# Shaping a nanobody against a yippee-like protein

Our target was a yippee-like protein from a flowering plant, possibly just one domain of it. The site combined short stretches of strand with neighbouring loops rich in cysteine and glycine.

The target sequence: MGRLFVITLEGSFYSCKYCKTHLALSKNTVSKTFHCRHGKAYLFDKVVNVTVGEKEERLMITGLHTVVDIFCVGCGSLVGWKYEAAHEESQKYKEGKFILERFKVLGPNGSNYMSSQEPQVGGSDADDA

The starting nanobody: QVQLVESGGGLVQAGGSLRLSCAASGFTGPLRYYTWYRQAPGKEREWVAAIRADDGRIHYADSVKGRFTISRDNAKNTVYLQMNSLKPEDTAVYYCNVLILIPGGRVLSYWGQGTQVTVSA

Backbone model:
Amino acid sequence: MGRLFVITLEGSFYSCKYCKTHLALSKNTVSKTFHCRHGKAYLFDKVVNVTVGEKEERLMITGLHTVVDIFCVGCGSLVGWKYEAAHEESQKYKEGKFILERFKVLGPNGSNYMSSQEPQVGGSDADDA
Amino acid sequence: QVQLVESGGGLVQAGGSLRLSCAASGFTGPLRYYTWYRQAPGKEREWVAAIRADDGRIHYADSVKGRFTISRDNAKNTVYLQMNSLKPEDTAVYYCNVLILIPGGRVLSYWGQGTQVTVSA
């Protein structure tokens, strides 16, 4: 009694690296050009099986955003964030959308992300270009 | 106010054992997840092991499977990490993290101060 009910995704999806909980369908990927501290981050218009943290204002390379961290319901691991608000007009397309940090998730067919292929001189940080 | 008190760190020879504990207090609402992380000098913080408070489901990082055991005592709001067969590469500051469920389906995330584990060759 008190067990979590999780959504099972069918087809091509990303999952939590640590507990394999399904997180997002590949078809719901909006952009693969975002970044986080550990490497690439992907923007999704829909993510499942996460809980959200408190709202935080976070200064990103593209300006001030209000975000919530998102945590895997299976194991509680921090897997990314959700954009609640973007303060710059050019960035408002992100509102309501989710970031999954690629290093913290397995890709379709269980593929790992290799962060060593991401280091670039002058590389981006926690937001996209 | 929420407090996490980590203990049990220290200096140990390779092959030895340590038991870490983290006691959480000063909150209302159900504790949902206990997680251990570690951070070695010059490296990013690394997830180690997690246990869900409600059903006891456990997950381990591959690097510690078979050597570390996570457990909890819900009555004491305490999580433990039994670390056996320690290697020099296990040297790190170990942090506990807890998620507390609050109304609206949201969680609050709290971190302990960390406890140093040093494994000598």

Every structure and outcome here was computed, with no affinity ever measured. A script chose the mutations, and each mutant was compared with the baseline, the best design up to that point.

## The cysteine-bearing loops and the strand edge

We began with Y33R. In the binder's CDR1, Tyr33 lay against target Val73, Cys75 and Gly76 and hydrogen-bonded to the Val73 backbone. With arginine, the modelled complex seemed far more loosely bound. No reliable pose emerged, but a flexible, charged side chain probably suited this uncharged patch poorly.

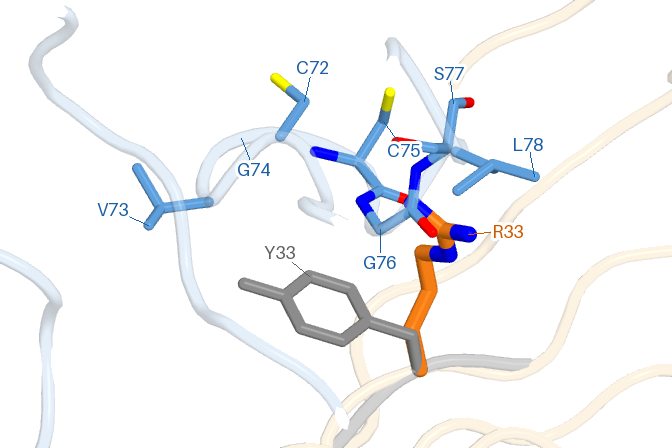
Y33R overlaid on the baseline pose near target Val73 to Gly76, with the old side chain gray, the new one orange and target residues blue. Here and below, any dashes link polar atoms that lie close in one sampled model; only those that persist from model to model count as bonds in the text.

In H59N+G105R, binder His59 had rested on target Cys19 and Cys75, while Gly105 had grazed target Thr51. The pair appeared to impair predicted binding severely. Without a trustworthy pose, the two effects could not be separated.

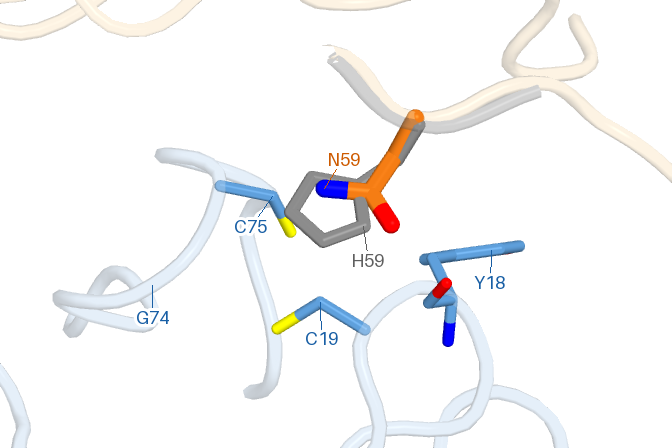
H59N on the baseline pose, beside target Cys19 and Cys75.

Y33S+D54T replaced the ring over target Val73, Cys75 and Gly76, along with a CDR2 aspartate that brushed target Gly2. The computed outcome was a loss of binding. The pose was uncertain, though serine plausibly covered too little of the loop.

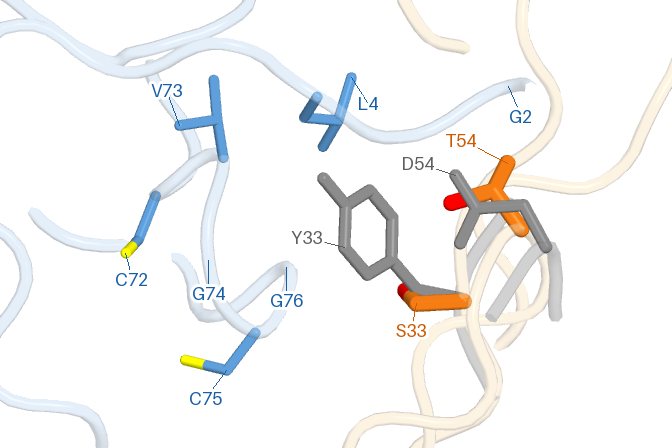
Y33S+D54T on the baseline pose, near target Gly2, Val73 and Cys75.

G105R then came alone, at the CDR3 glycine that skimmed target Thr51. In predicted binding, this mutant was badly impaired. It had no dependable pose; perhaps the loop needed glycine's small size or backbone freedom.

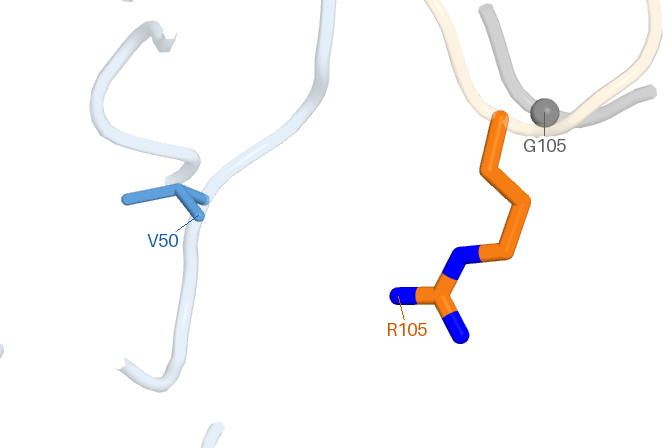
G105R on the baseline pose, near target Val50.

R52Q+R106I removed two binder arginines. Arg52 had lightly touched target Leu4, Val73 and Gly74, while Arg106 lay on target Val52 and hydrogen-bonded to the Gly53 backbone. Predicted binding strength shrank sharply, leaving no clear pose to show which mutation mattered.

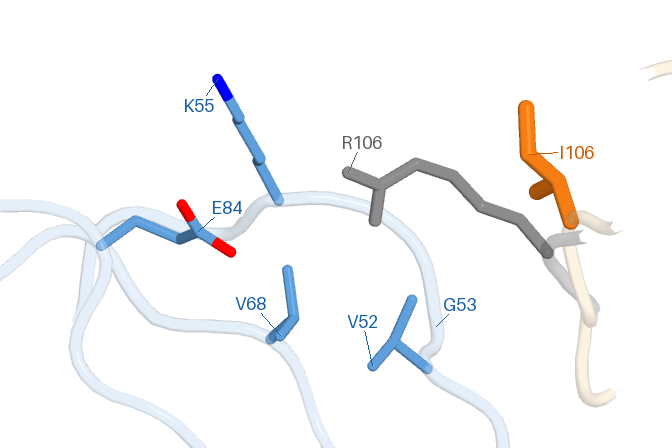
R106I on the baseline pose, by target Val52 and Gly53.

V107M altered a CDR3 valine that paired backbone to backbone with target Val52 and leaned on Phe71. Recognition was predicted to deteriorate greatly. No pose was convincing, but the longer methionine may have crowded that pairing.

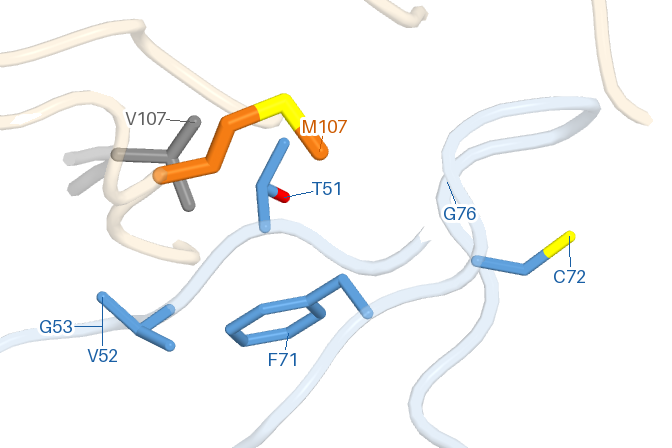
V107M on the baseline pose, facing target Val52 and Phe71.

T35Q changed a CDR1 threonine that only just reached target Cys75. The modelled complex seemed much looser. Its geometry was unresolved, though there may have been too little room for glutamine.

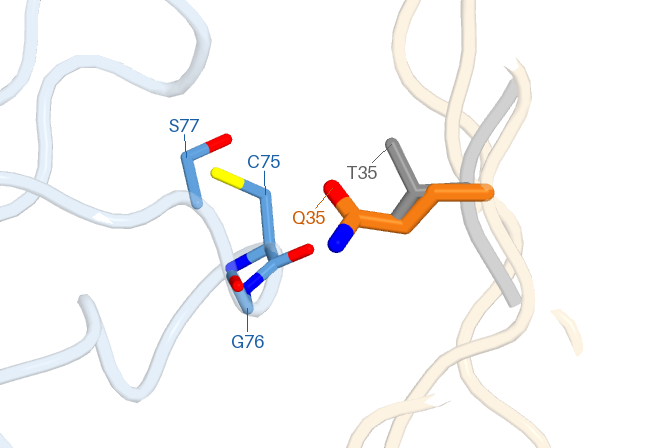
T35Q on the baseline pose, near target Cys75, Gly76 and Ser77.

Y33D+G105S revisited the tyrosine on the target's Val73 loop and the glycine near target Thr51. In the model, it appeared to weaken binding greatly. No settled pose resulted, and either the lost ring or the lost glycine could have been responsible.

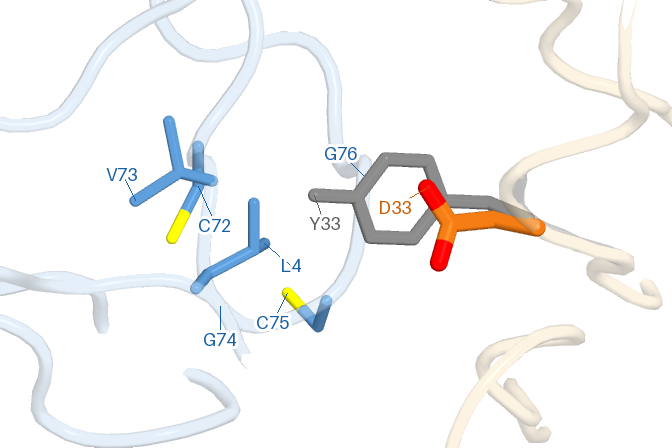
Y33D on the baseline pose, over target Val73 to Gly76.

G29Y+V107S changed a CDR1 glycine with no steady target contact and the valine beside target Val52 and Phe71. The predicted outcome was a large loss of binding. With no credible pose, contacts offered no explanation.

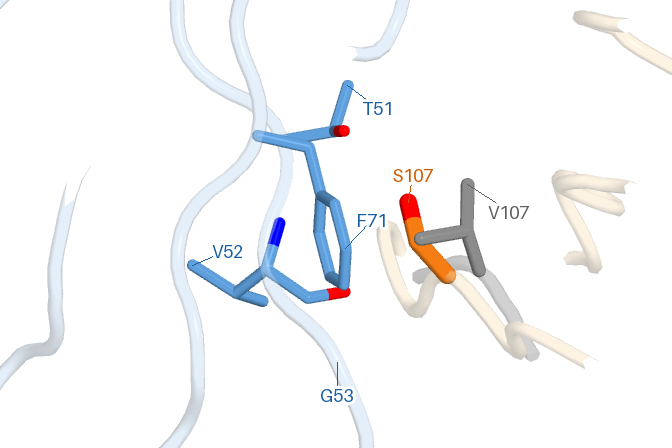
V107S on the baseline pose, near target Thr51, Val52 and Phe71.

D54K+R106K replaced the aspartate near target Gly2 and the arginine on target Val52 and Gly53. Computed binding was heavily impaired, and the pose was indeterminate. Lysine may have been a poor substitute for arginine, or the charge reversal in CDR2 may have hurt.

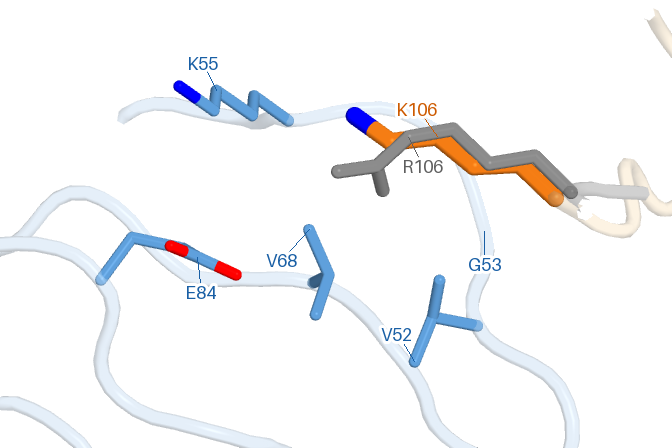
R106K on the baseline pose, by target Val52, Gly53 and Lys55.

Y33F removed just the hydroxyl from the tyrosine that covered the target loop and hydrogen-bonded to its Val73 backbone. Predicted binding strength grew, and this mutant became the baseline. Phe33 gave up the hydrogen bond but lay across target Val73, Gly74, Cys75 and Gly76. The ring was apparently what counted, perhaps because glycines leave the backbone open to a flat side chain.

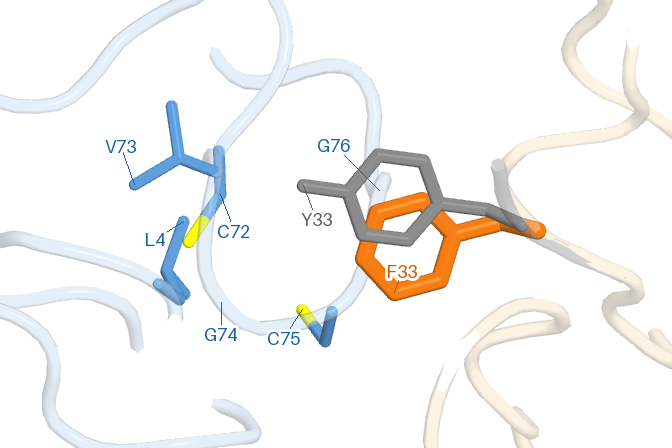
Y33F against target Val73, Gly74, Cys75 and Gly76.

## CDR3 along the target strand

L99I+R106N changed the leucine on target Phe71 and Gly76 and the arginine on target Val52 and Gly53. Modelled recognition deteriorated steeply, with no reliable pose. Every mutant lacking Arg106 had now fared badly, although each carried a second mutation.

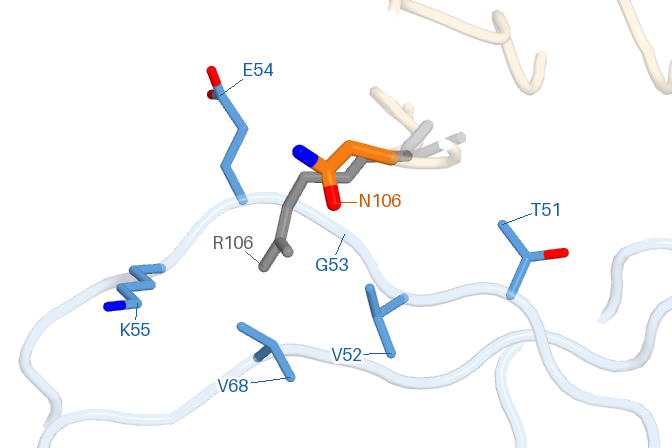
R106N on the baseline pose, along target Val52 to Lys55.

Next came V107S+L108K. In the baseline, binder Val107 touched target Thr51 and Phe71 and paired with the Val52 backbone, while Leu108 rested on target Glu54. The modelled complex seemed more tightly bound, and both mutations were carried forward.

Ser107 kept the backbone pairing and hydrogen-bonded to Thr51, while Lys108 stayed against Glu54 and added a salt bridge. Binder Ile102 also reached Glu54, and Arg106 settled onto target Gly53, though close to the like charge of Lys55. Giving polar target residues polar partners probably helped, but neither mutation could be credited alone. The earlier setback with V107S may therefore have reflected G29Y or the different background.

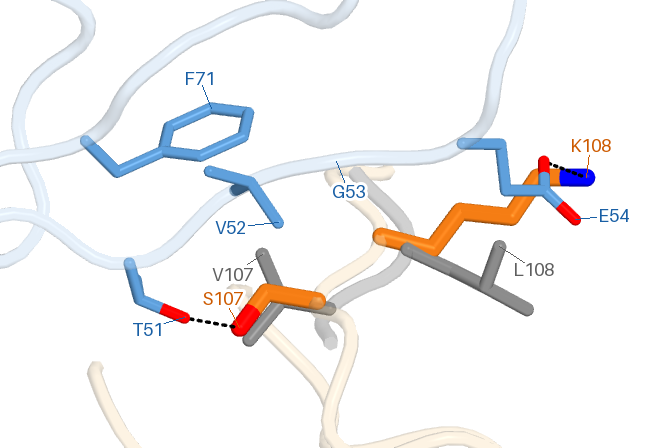
V107S+L108K beside target Thr51, Val52 and Glu54.

## Around target Cys75, Thr51 and Phe71

A50L enlarged a CDR2 alanine in glancing contact with target Cys75. In predicted binding, the mutant was strongly impaired. Leu50 pressed on Cys75, but binder Phe33 lost target Val73 and binder His59 lost target Cys19. The extra bulk seemingly pushed its neighbours off their partners.

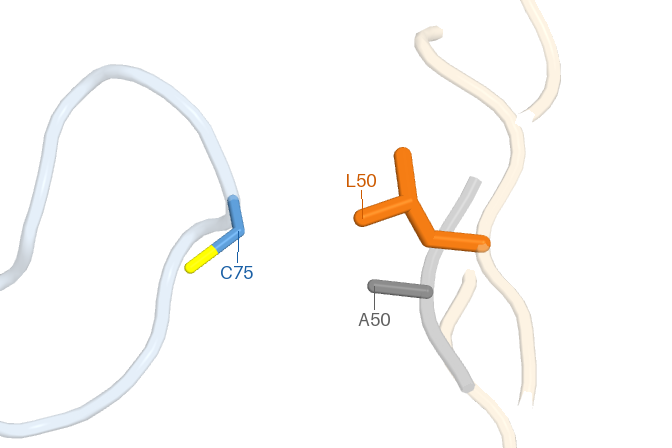
A50L next to target Cys75.

S107T+K108R made conservative swaps at the serine bonded to target Thr51 and Val52 and the lysine paired with target Glu54. Modelled binding appeared to weaken. Arg108 preserved the salt bridge and Thr107 the backbone pairing, but the hydrogen bond to Thr51 vanished. That loss was a plausible cause, though it was not tested separately.

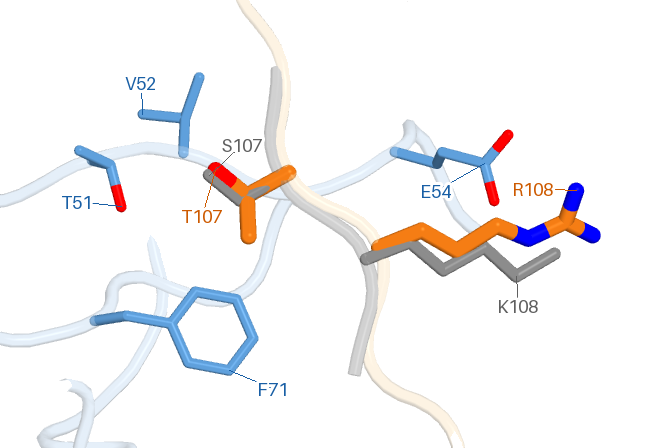
S107T+K108R by target Thr51, Val52 and Glu54.

F33W widened the ring spanning target Val73 to Gly76. The outcome was no real change in predicted binding, so Phe33 stayed. Trp33 lost Val73, while binder His59 gained a hydrogen bond to the target's Gly74 backbone and Ser107 met target Phe71. Gains and losses may have cancelled.

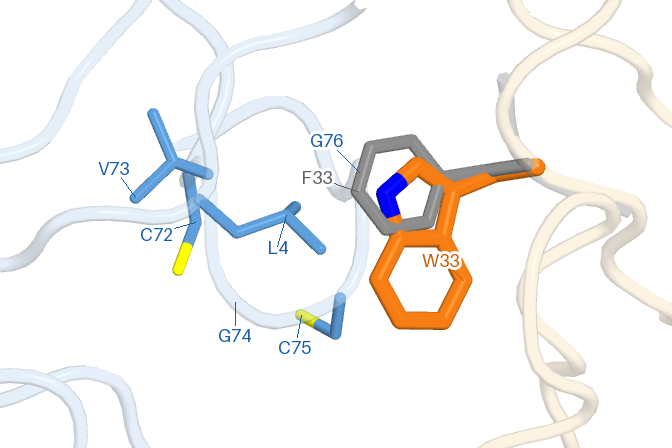
F33W over target Val73 to Gly76.

L99F put a ring in place of the CDR3 leucine on target Phe71 and Gly76. Computed binding strength shrank dramatically. Phe99 kept both partners, binder Trp47 and Ala50 reached target Cys75, and Arg52 reached target Gly74, yet binder Ser109 lost Phe71. The larger side chain may have shifted the whole fit, at a cost that the added contacts did not repay.

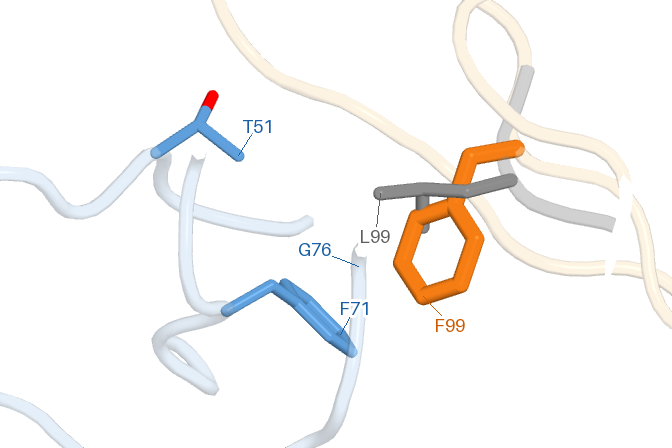
L99F among target Thr51, Phe71 and Gly76.

R57V+S109Q changed a CDR2 arginine with no lasting target contact and the CDR3 serine on target Phe71. Recognition was predicted to improve, and both mutations were kept. Val57 likewise made no steady contact, and Gln109 remained on Phe71. Elsewhere, binder Arg52 hydrogen-bonded to the target's Gly74 backbone and Ser107 touched Phe71. The benefit may have been indirect, and the contacts did not reveal which mutation supplied it.

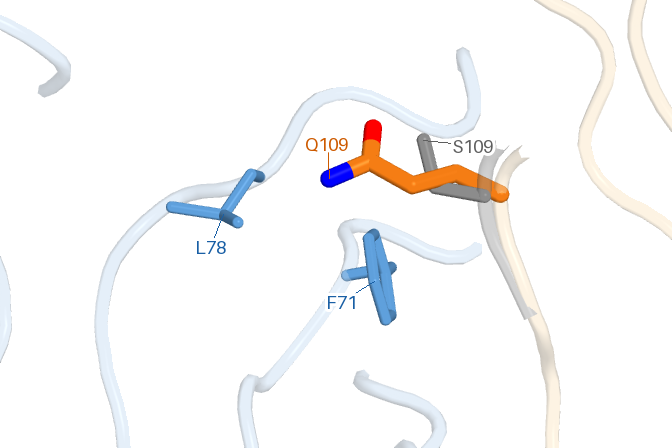
S109Q beside target Phe71 and Leu78.

## The interface as a whole

The best design carried Y33F+R57V+V107S+L108K+S109Q. It was predicted to bind far better than the starting nanobody, with a confidently modelled interface.

Its sequence: QVQLVESGGGLVQAGGSLRLSCAASGFTGPLRFYTWYRQAPGKEREWVAAIRADDGVIHYADSVKGRFTISRDNAKNTVYLQMNSLKPEDTAVYYCNVLILIPGGRSKQYWGQGTQVTVSA

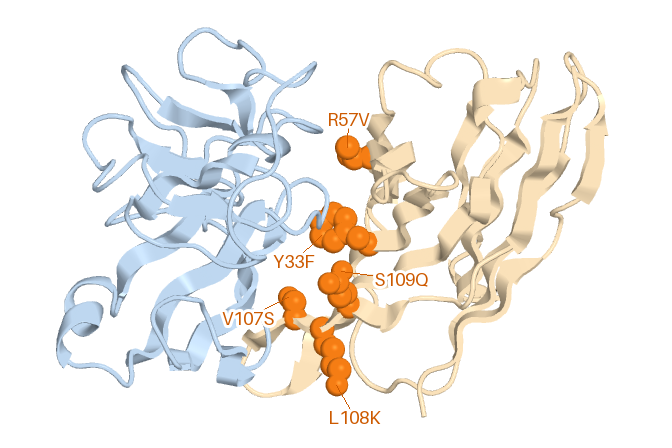
The final complex, with the target pale blue, the binder pale orange and side chains that differ from the start as orange spheres.

So what did this target want? Over its Val73 to Gly76 loop, the predictions favored an aromatic ring at binder position 33, with phenylalanine ahead of tyrosine and about level with tryptophan. Binder Arg52, His59, Trp47 and Glu44 completed that side, meeting target Gly74, Cys19, Tyr18 and His38 respectively.

In CDR3, they favored a combination: a small serine at 107 bonding to target Thr51 and the Val52 backbone, a positive charge at 108 facing target Glu54, and Leu99 and Gln109 on target Phe71. They also supported keeping Arg106, although that evidence came only from double mutants.

They disfavored small or charged residues at binder position 33, phenylalanine at 99, methionine at 107, and the larger side chains tried at Thr35, Ala50 and Gly105, where light contact apparently did not mean spare room.